Interviewer: The target is an archaeal rhodanese-like domain-containing protein: MTSFPIITAEELRGRLYSRQNILILDTNEKEYYDNGHIPGAKHLPYQGMVMELRKMNIPKNMEVITYCKNSMCTACHIAAEKLKILGYTNIKILVEGTDGWAKAGFRLEK

The starting binder is a nanobody: QVQLVESGGGLVQAGGSLRLSCTASGYDLSINRMAWYRQAPGKERELVAAIRNDDSIYYADSVKGRFTISRDNTKNTVSLQMDSLKPEDTAVYYCNAFRIDLTEKRLTMFWGQGTQVTVSS

Where do they meet?

Designer: The binder's CDR3 loop runs along the target's N-terminal strand, making backbone hydrogen bonds to Thr2, Phe4 and Ile6. CDR3 and framework residues also cover the target helix bearing Thr74, His77 and Ile78, while CDR1 and CDR2 reach the loop around target Met72. Numbering is sequential along each chain, without an antibody scheme. All structures and outcomes here are computed predictions, not measurements.

Interviewer: What does F110Y do in CDR3?

Designer: It ranks about level with the start, which remains the running best. Either ring rests against target Met1, so the added hydroxyl seems to contribute little.

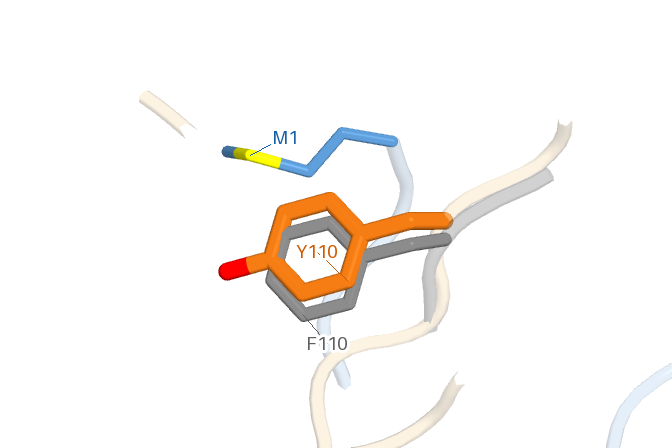
F110Y beside target Met1, with the old side chain gray, the new one orange and target residues blue. The close-ups each come from a single predicted structure, whose polar contacts are dashed; the text goes by what most predictions agree on, which may be fewer bonds.

Interviewer: And S56G, in CDR2?

Designer: The calculation has no real preference, so serine stays. With or without a side chain, this position only grazes target Met72.

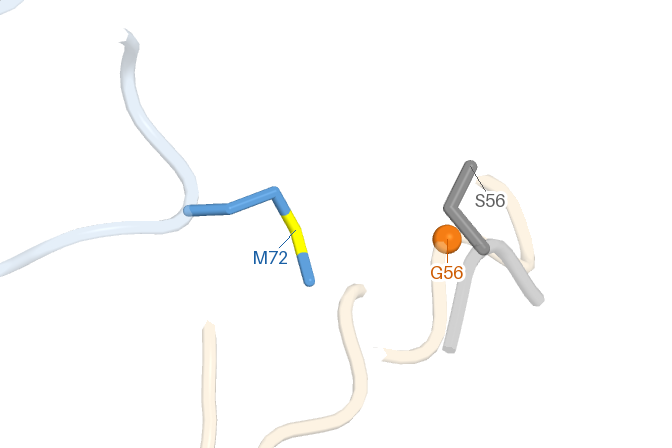
S56G with target Met72.

Interviewer: What about Y58F, also in CDR2?

Designer: The ranking hardly moves, and tyrosine is kept. Both rings make only marginal contact with target Met72, so the hydroxyl appears to have little role at the interface.

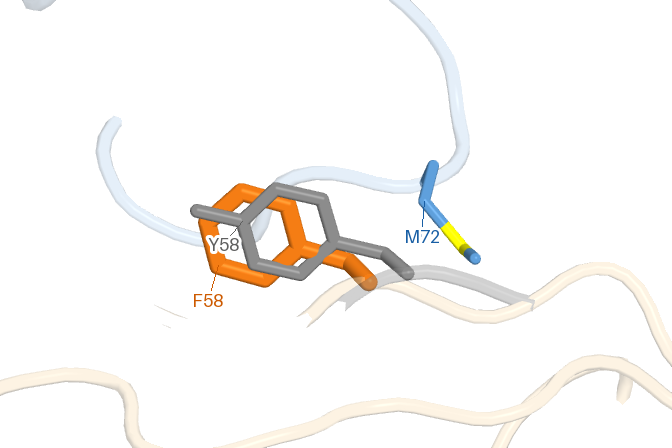
Y58F with target Met72.

Interviewer: How does R33G fare in CDR1?

Designer: It is predicted to strengthen binding and becomes the running best. Arginine lay against target Met72 and hydrogen-bonded to its backbone and to target Thr74, whereas glycine makes no lasting contact. Lost contacts don't explain a gain. Perhaps confining a long, charged side chain here costs more than its bonds repay.

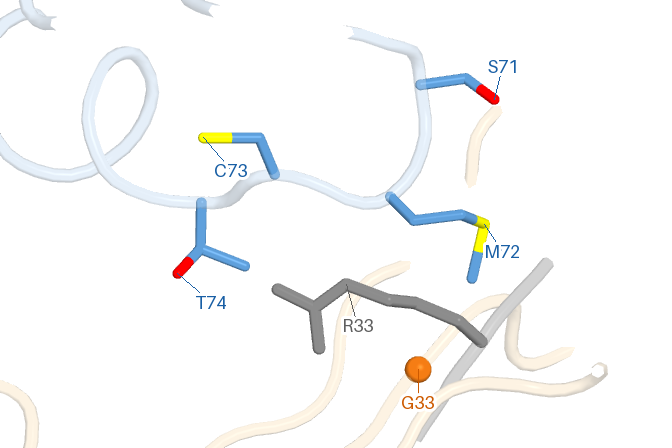
R33G with target Ser71, Met72, Cys73 and Thr74.

Interviewer: With Gly33 in the binder, what does R106Y do in CDR3?

Designer: Predicted binding is essentially unchanged, so arginine stays. Tyrosine lies against target Phe4 and Pro5 but gives up arginine's hydrogen bonds to target Ser3, and binder Leu107 loses its backbone bond to that serine too. Aromatic packing may offset the missing bonds.

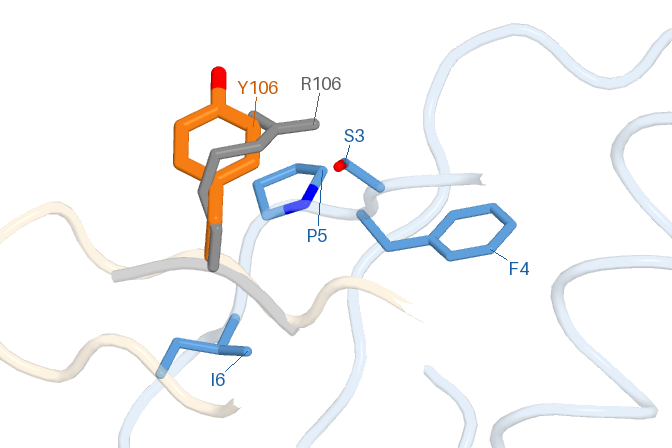
R106Y with target Ser3, Phe4, Pro5 and Ile6.

Interviewer: And L107K, next door?

Designer: This variant ranks higher and takes over as the running best. The backbone pairing with target Phe4 and the contact with His77 persist. Leucine's contact with target Val95 goes, but lysine hydrogen-bonds to the backbone of target Cys73. Nearby, binder Met109 gains contact with target Thr74, and binder Phe98 leaves His77. Lysine plausibly suits this spot because its carbon chain can pack while its amine reaches a backbone oxygen.

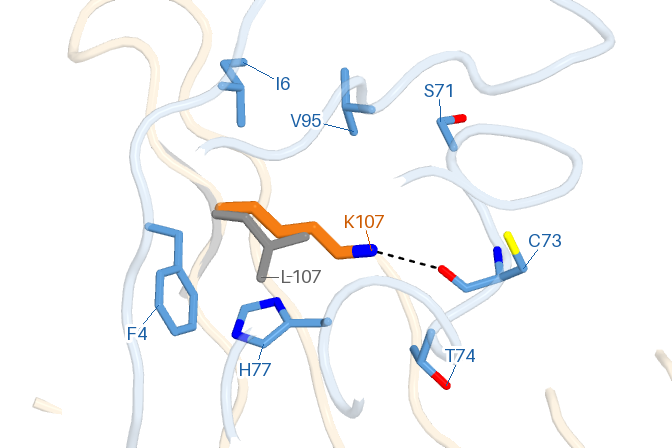
L107K with target Phe4, Cys73, His77 and Val95.

Interviewer: On the R33G+L107K binder, what comes of G33T?

Designer: It is neither favored nor disfavored, and glycine remains. Threonine just brushes target Met72, and binder Lys107 picks up target Val95. That suggests the earlier gain came from removing arginine, with no special need for glycine.

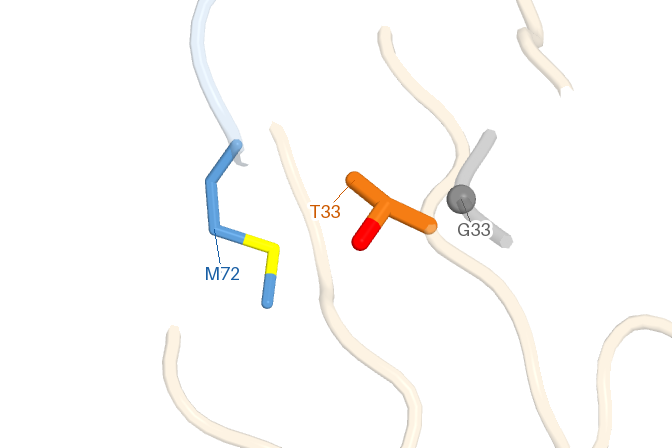
G33T with target Met72.

Interviewer: What happens with K105P in CDR3?

Designer: It is predicted to weaken binding sharply and is dropped. Lysine's salt bridge to target Glu11 disappears, although proline keeps the backbone bond to target Ile6 and adds packing there. The lost charge pair could matter, or proline's ring could strain a segment that pairs with the target.

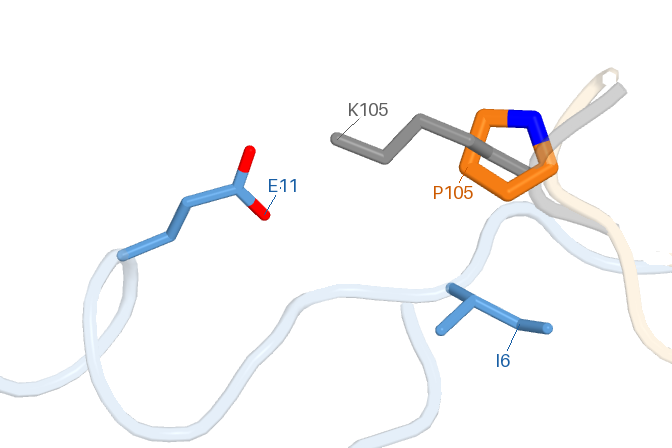
K105P with target Ile6 and Glu11.

Interviewer: How about F98G, near the start of CDR3?

Designer: That ranks lower than the running best. Phenylalanine covers target Met72 and Thr74, while glycine holds on to neither, and binder Ile100 loses target Val95 as well. The ring probably both fills space and supports the loop.

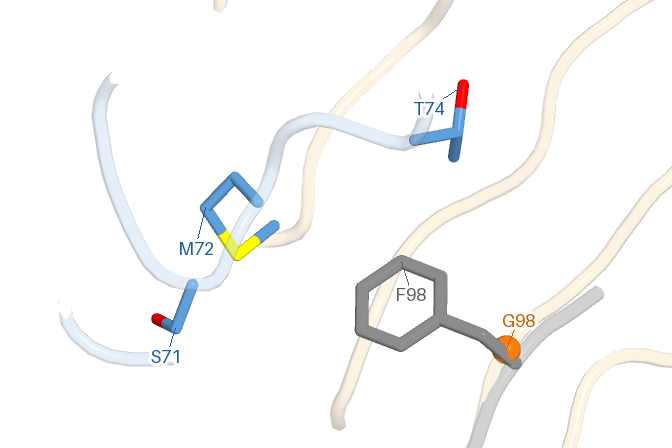
F98G with target Ser71, Met72 and Thr74.

Interviewer: And M109H, further along CDR3?

Designer: The calculation strongly disfavors it. Histidine retains the backbone bond to target Thr2 and the contacts with Thr74 and His77, so its own contacts don't explain the drop. Binder Lys107, however, comes off target His77 and gains a bond to the backbone of target Ser71. A rigid polar ring may fit here less easily than flexible methionine.

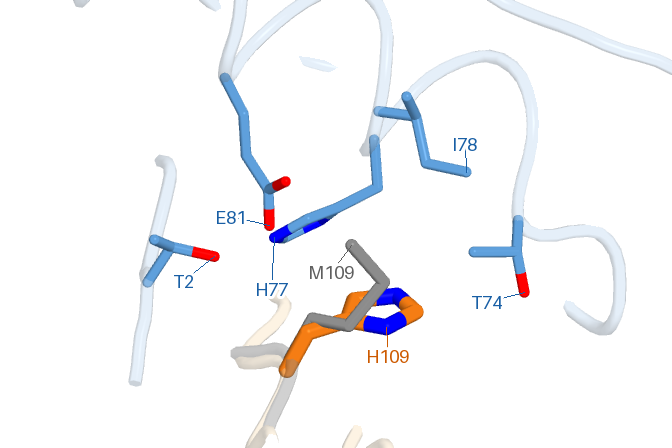
M109H with target Thr2, Thr74, His77, Ile78 and Glu81.

Interviewer: What does L102D do in the middle of that loop?

Designer: It is predicted to destabilize the complex, so leucine stays. Leucine only skims target Ile6, and aspartate has no consistent partner, but binder Ile100 loses its contact with target Val95. The cost may be indirect, through the shape of the loop.

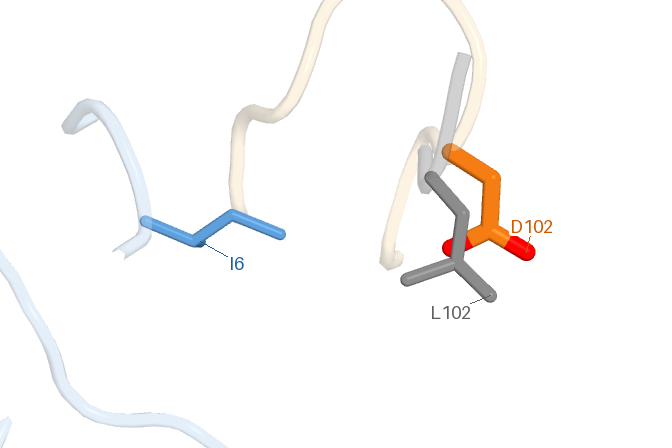
L102D with target Ile6.

Interviewer: Back in CDR2, what about R52L?

Designer: It ranks far below the running best. Both side chains sit against target Met72, so the contacts offer no clear reason. Arginine's reach or charge may supply something leucine cannot.

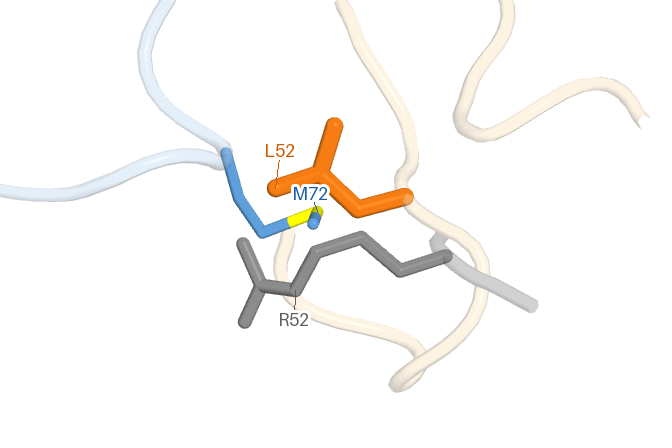
R52L with target Met72.

Interviewer: And R52W at the same position?

Designer: Tryptophan is predicted to weaken binding, so arginine is retained. The new residue keeps the contact with target Met72 and even adds a hydrogen bond to its backbone. Since both uncharged replacements lose ground, arginine's charge or flexible length may matter more than simply covering that methionine.

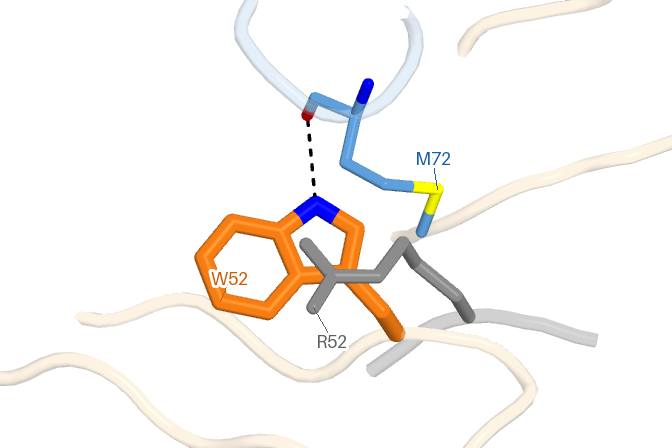
R52W with target Met72.

Interviewer: How does K105Y compare with the running best?

Designer: It ranks about the same and is not carried forward. Like proline, tyrosine loses the salt bridge to target Glu11, keeps the backbone bond to Ile6 and leans against that residue. The salt bridge therefore looks replaceable, and backbone restriction becomes the likelier explanation for proline's result.

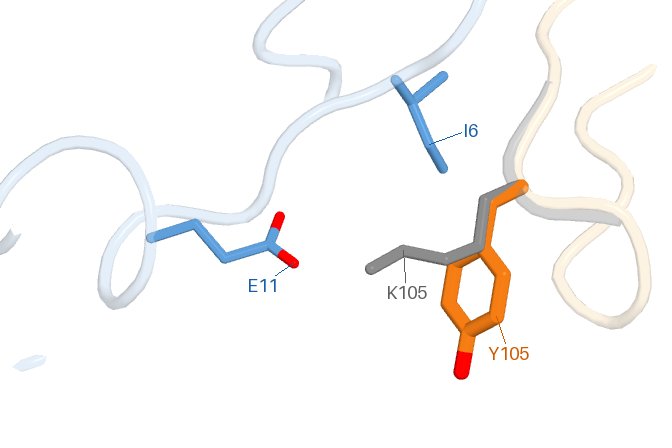
K105Y with target Ile6 and Glu11.

Interviewer: What is the outcome for K107Q?

Designer: It is predicted to destabilize the complex greatly, so lysine stays. Glutamine preserves the pairing with target Phe4, hydrogen-bonds to His77 and touches Val95, but lacks the bond to the Cys73 backbone. Leucine lacked it too, which points to that bond, or the positive charge, as lysine's advantage.

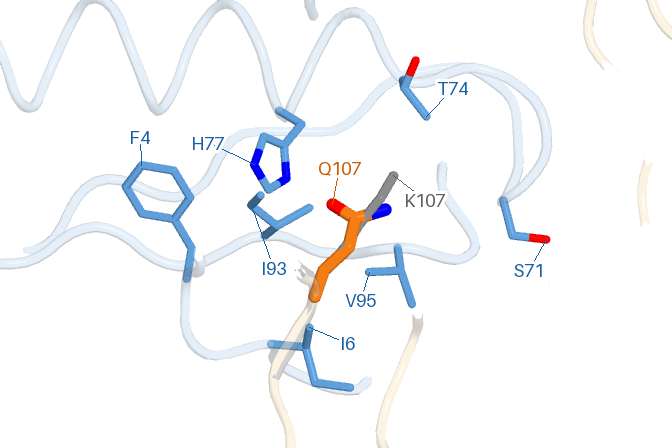
K107Q with target Phe4, His77 and Val95.

Interviewer: And for M109E?

Designer: It is disfavored by the calculation. Glutamate keeps methionine's contacts and adds a hydrogen bond to target Thr74, but binder Tyr37 loses its own bond to that threonine. Binder Lys107 again leaves target His77. Both polar replacements seem to unsettle their neighbors, and partly burying a charge may add a cost.

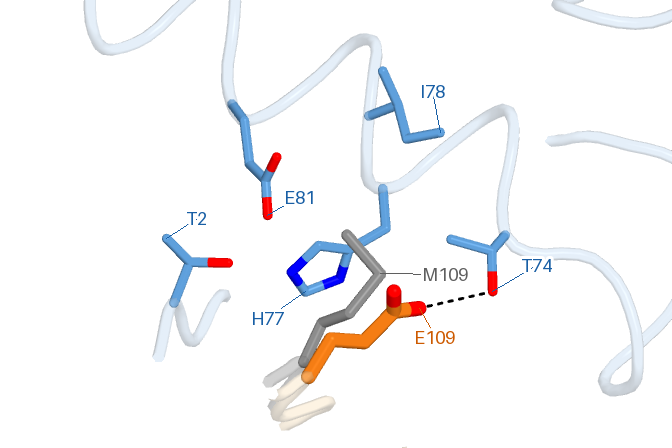
M109E with target Thr2, Thr74, His77 and Glu81.

Interviewer: What does F98Y give?

Designer: The variant ranks lower, leaving phenylalanine in place. Packing against target Met72 and Thr74 fades to glancing contact with them and with Ser71. The hydroxyl may keep the ring from seating, so, as with glycine, the loss of close packing is a likely cause.

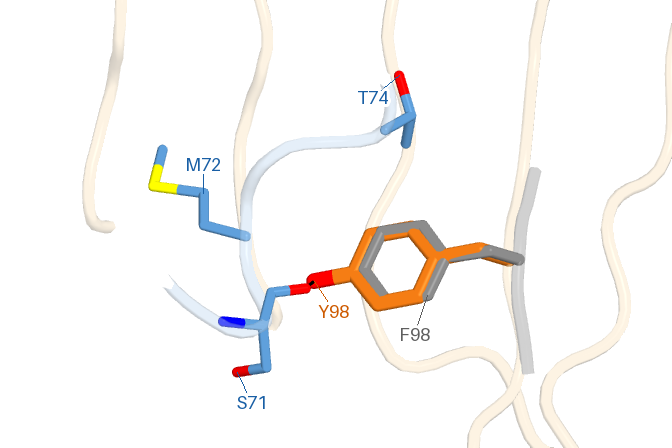
F98Y with target Ser71, Met72 and Thr74.

Interviewer: How about I100D, also in CDR3?

Designer: It is heavily disfavored and is discarded. Isoleucine nestles against target Ser71 and Val95. With aspartate, the prediction yields no reliable arrangement, so its contacts can't be described. A charge beside a nonpolar valine is a plausible problem.

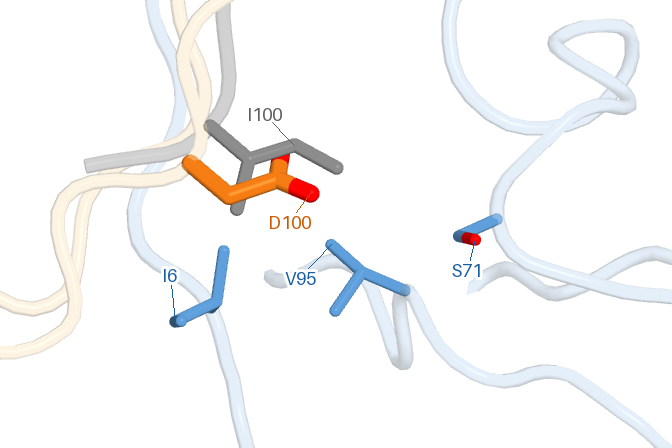
I100D with target Ile6, Ser71 and Val95.

Interviewer: And T108S, in the same loop?

Designer: Serine is predicted to stabilize the complex, making this the running best. It keeps the hydrogen bond to target Ser3 while shedding threonine's packing against target Met1 and Ser3. The contacts don't account for the gain, though losing the methyl group may let the paired strands settle more comfortably.

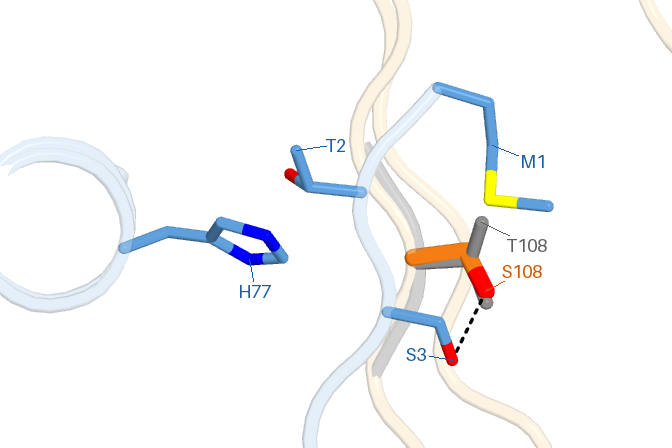
T108S with target Met1, Thr2, Ser3 and His77.

Interviewer: Which design is best overall?

Designer: The one carrying R33G+L107K+T108S, which ranks far higher than the start and has a confidently predicted interface. Its sequence is: QVQLVESGGGLVQAGGSLRLSCTASGYDLSINGMAWYRQAPGKERELVAAIRNDDSIYYADSVKGRFTISRDNTKNTVSLQMDSLKPEDTAVYYCNAFRIDLTEKRKSMFWGQGTQVTVSS

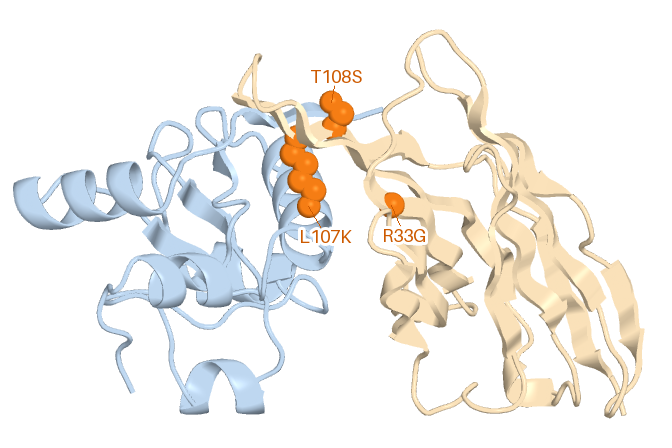
The whole final complex, with the target pale blue, the binder pale orange and the side chains that differ from the start as orange spheres.

Interviewer: What does this target want from a binder?

Designer: The predictions favor a CDR3 that pairs with the target's N-terminal strand through the backbone of binder positions 105, 107 and 109. Along that stretch, they prefer lysine at 107, reaching the target's Cys73 backbone, a small serine at 108, bonding to target Ser3, and flexible, nonpolar methionine at 109, against the helix. They also favor hydrophobic Phe98, Ile100 and Leu102 in the binder, arginine at 52 beside target Met72, and a small residue at 33.

The binder's framework contributes in the model too, although no variant tests it. Tyr37 bonds to target Thr74, Trp111 to target Glu81 and the Arg45 backbone to target Tyr46, while Glu44 forms a salt bridge with target Lys82.

Binder positions 56, 58, 106 and 110 tolerate the one replacement tried at each, and 105 accepts tyrosine. The calculation disfavors proline at 105, aspartate at 100 or 102, histidine or glutamate at 109, glutamine at 107, glycine or tyrosine at 98, and leucine or tryptophan at 52. Several of those add a hydrogen bond and still rank lower, so a new bond has to be weighed against what it displaces.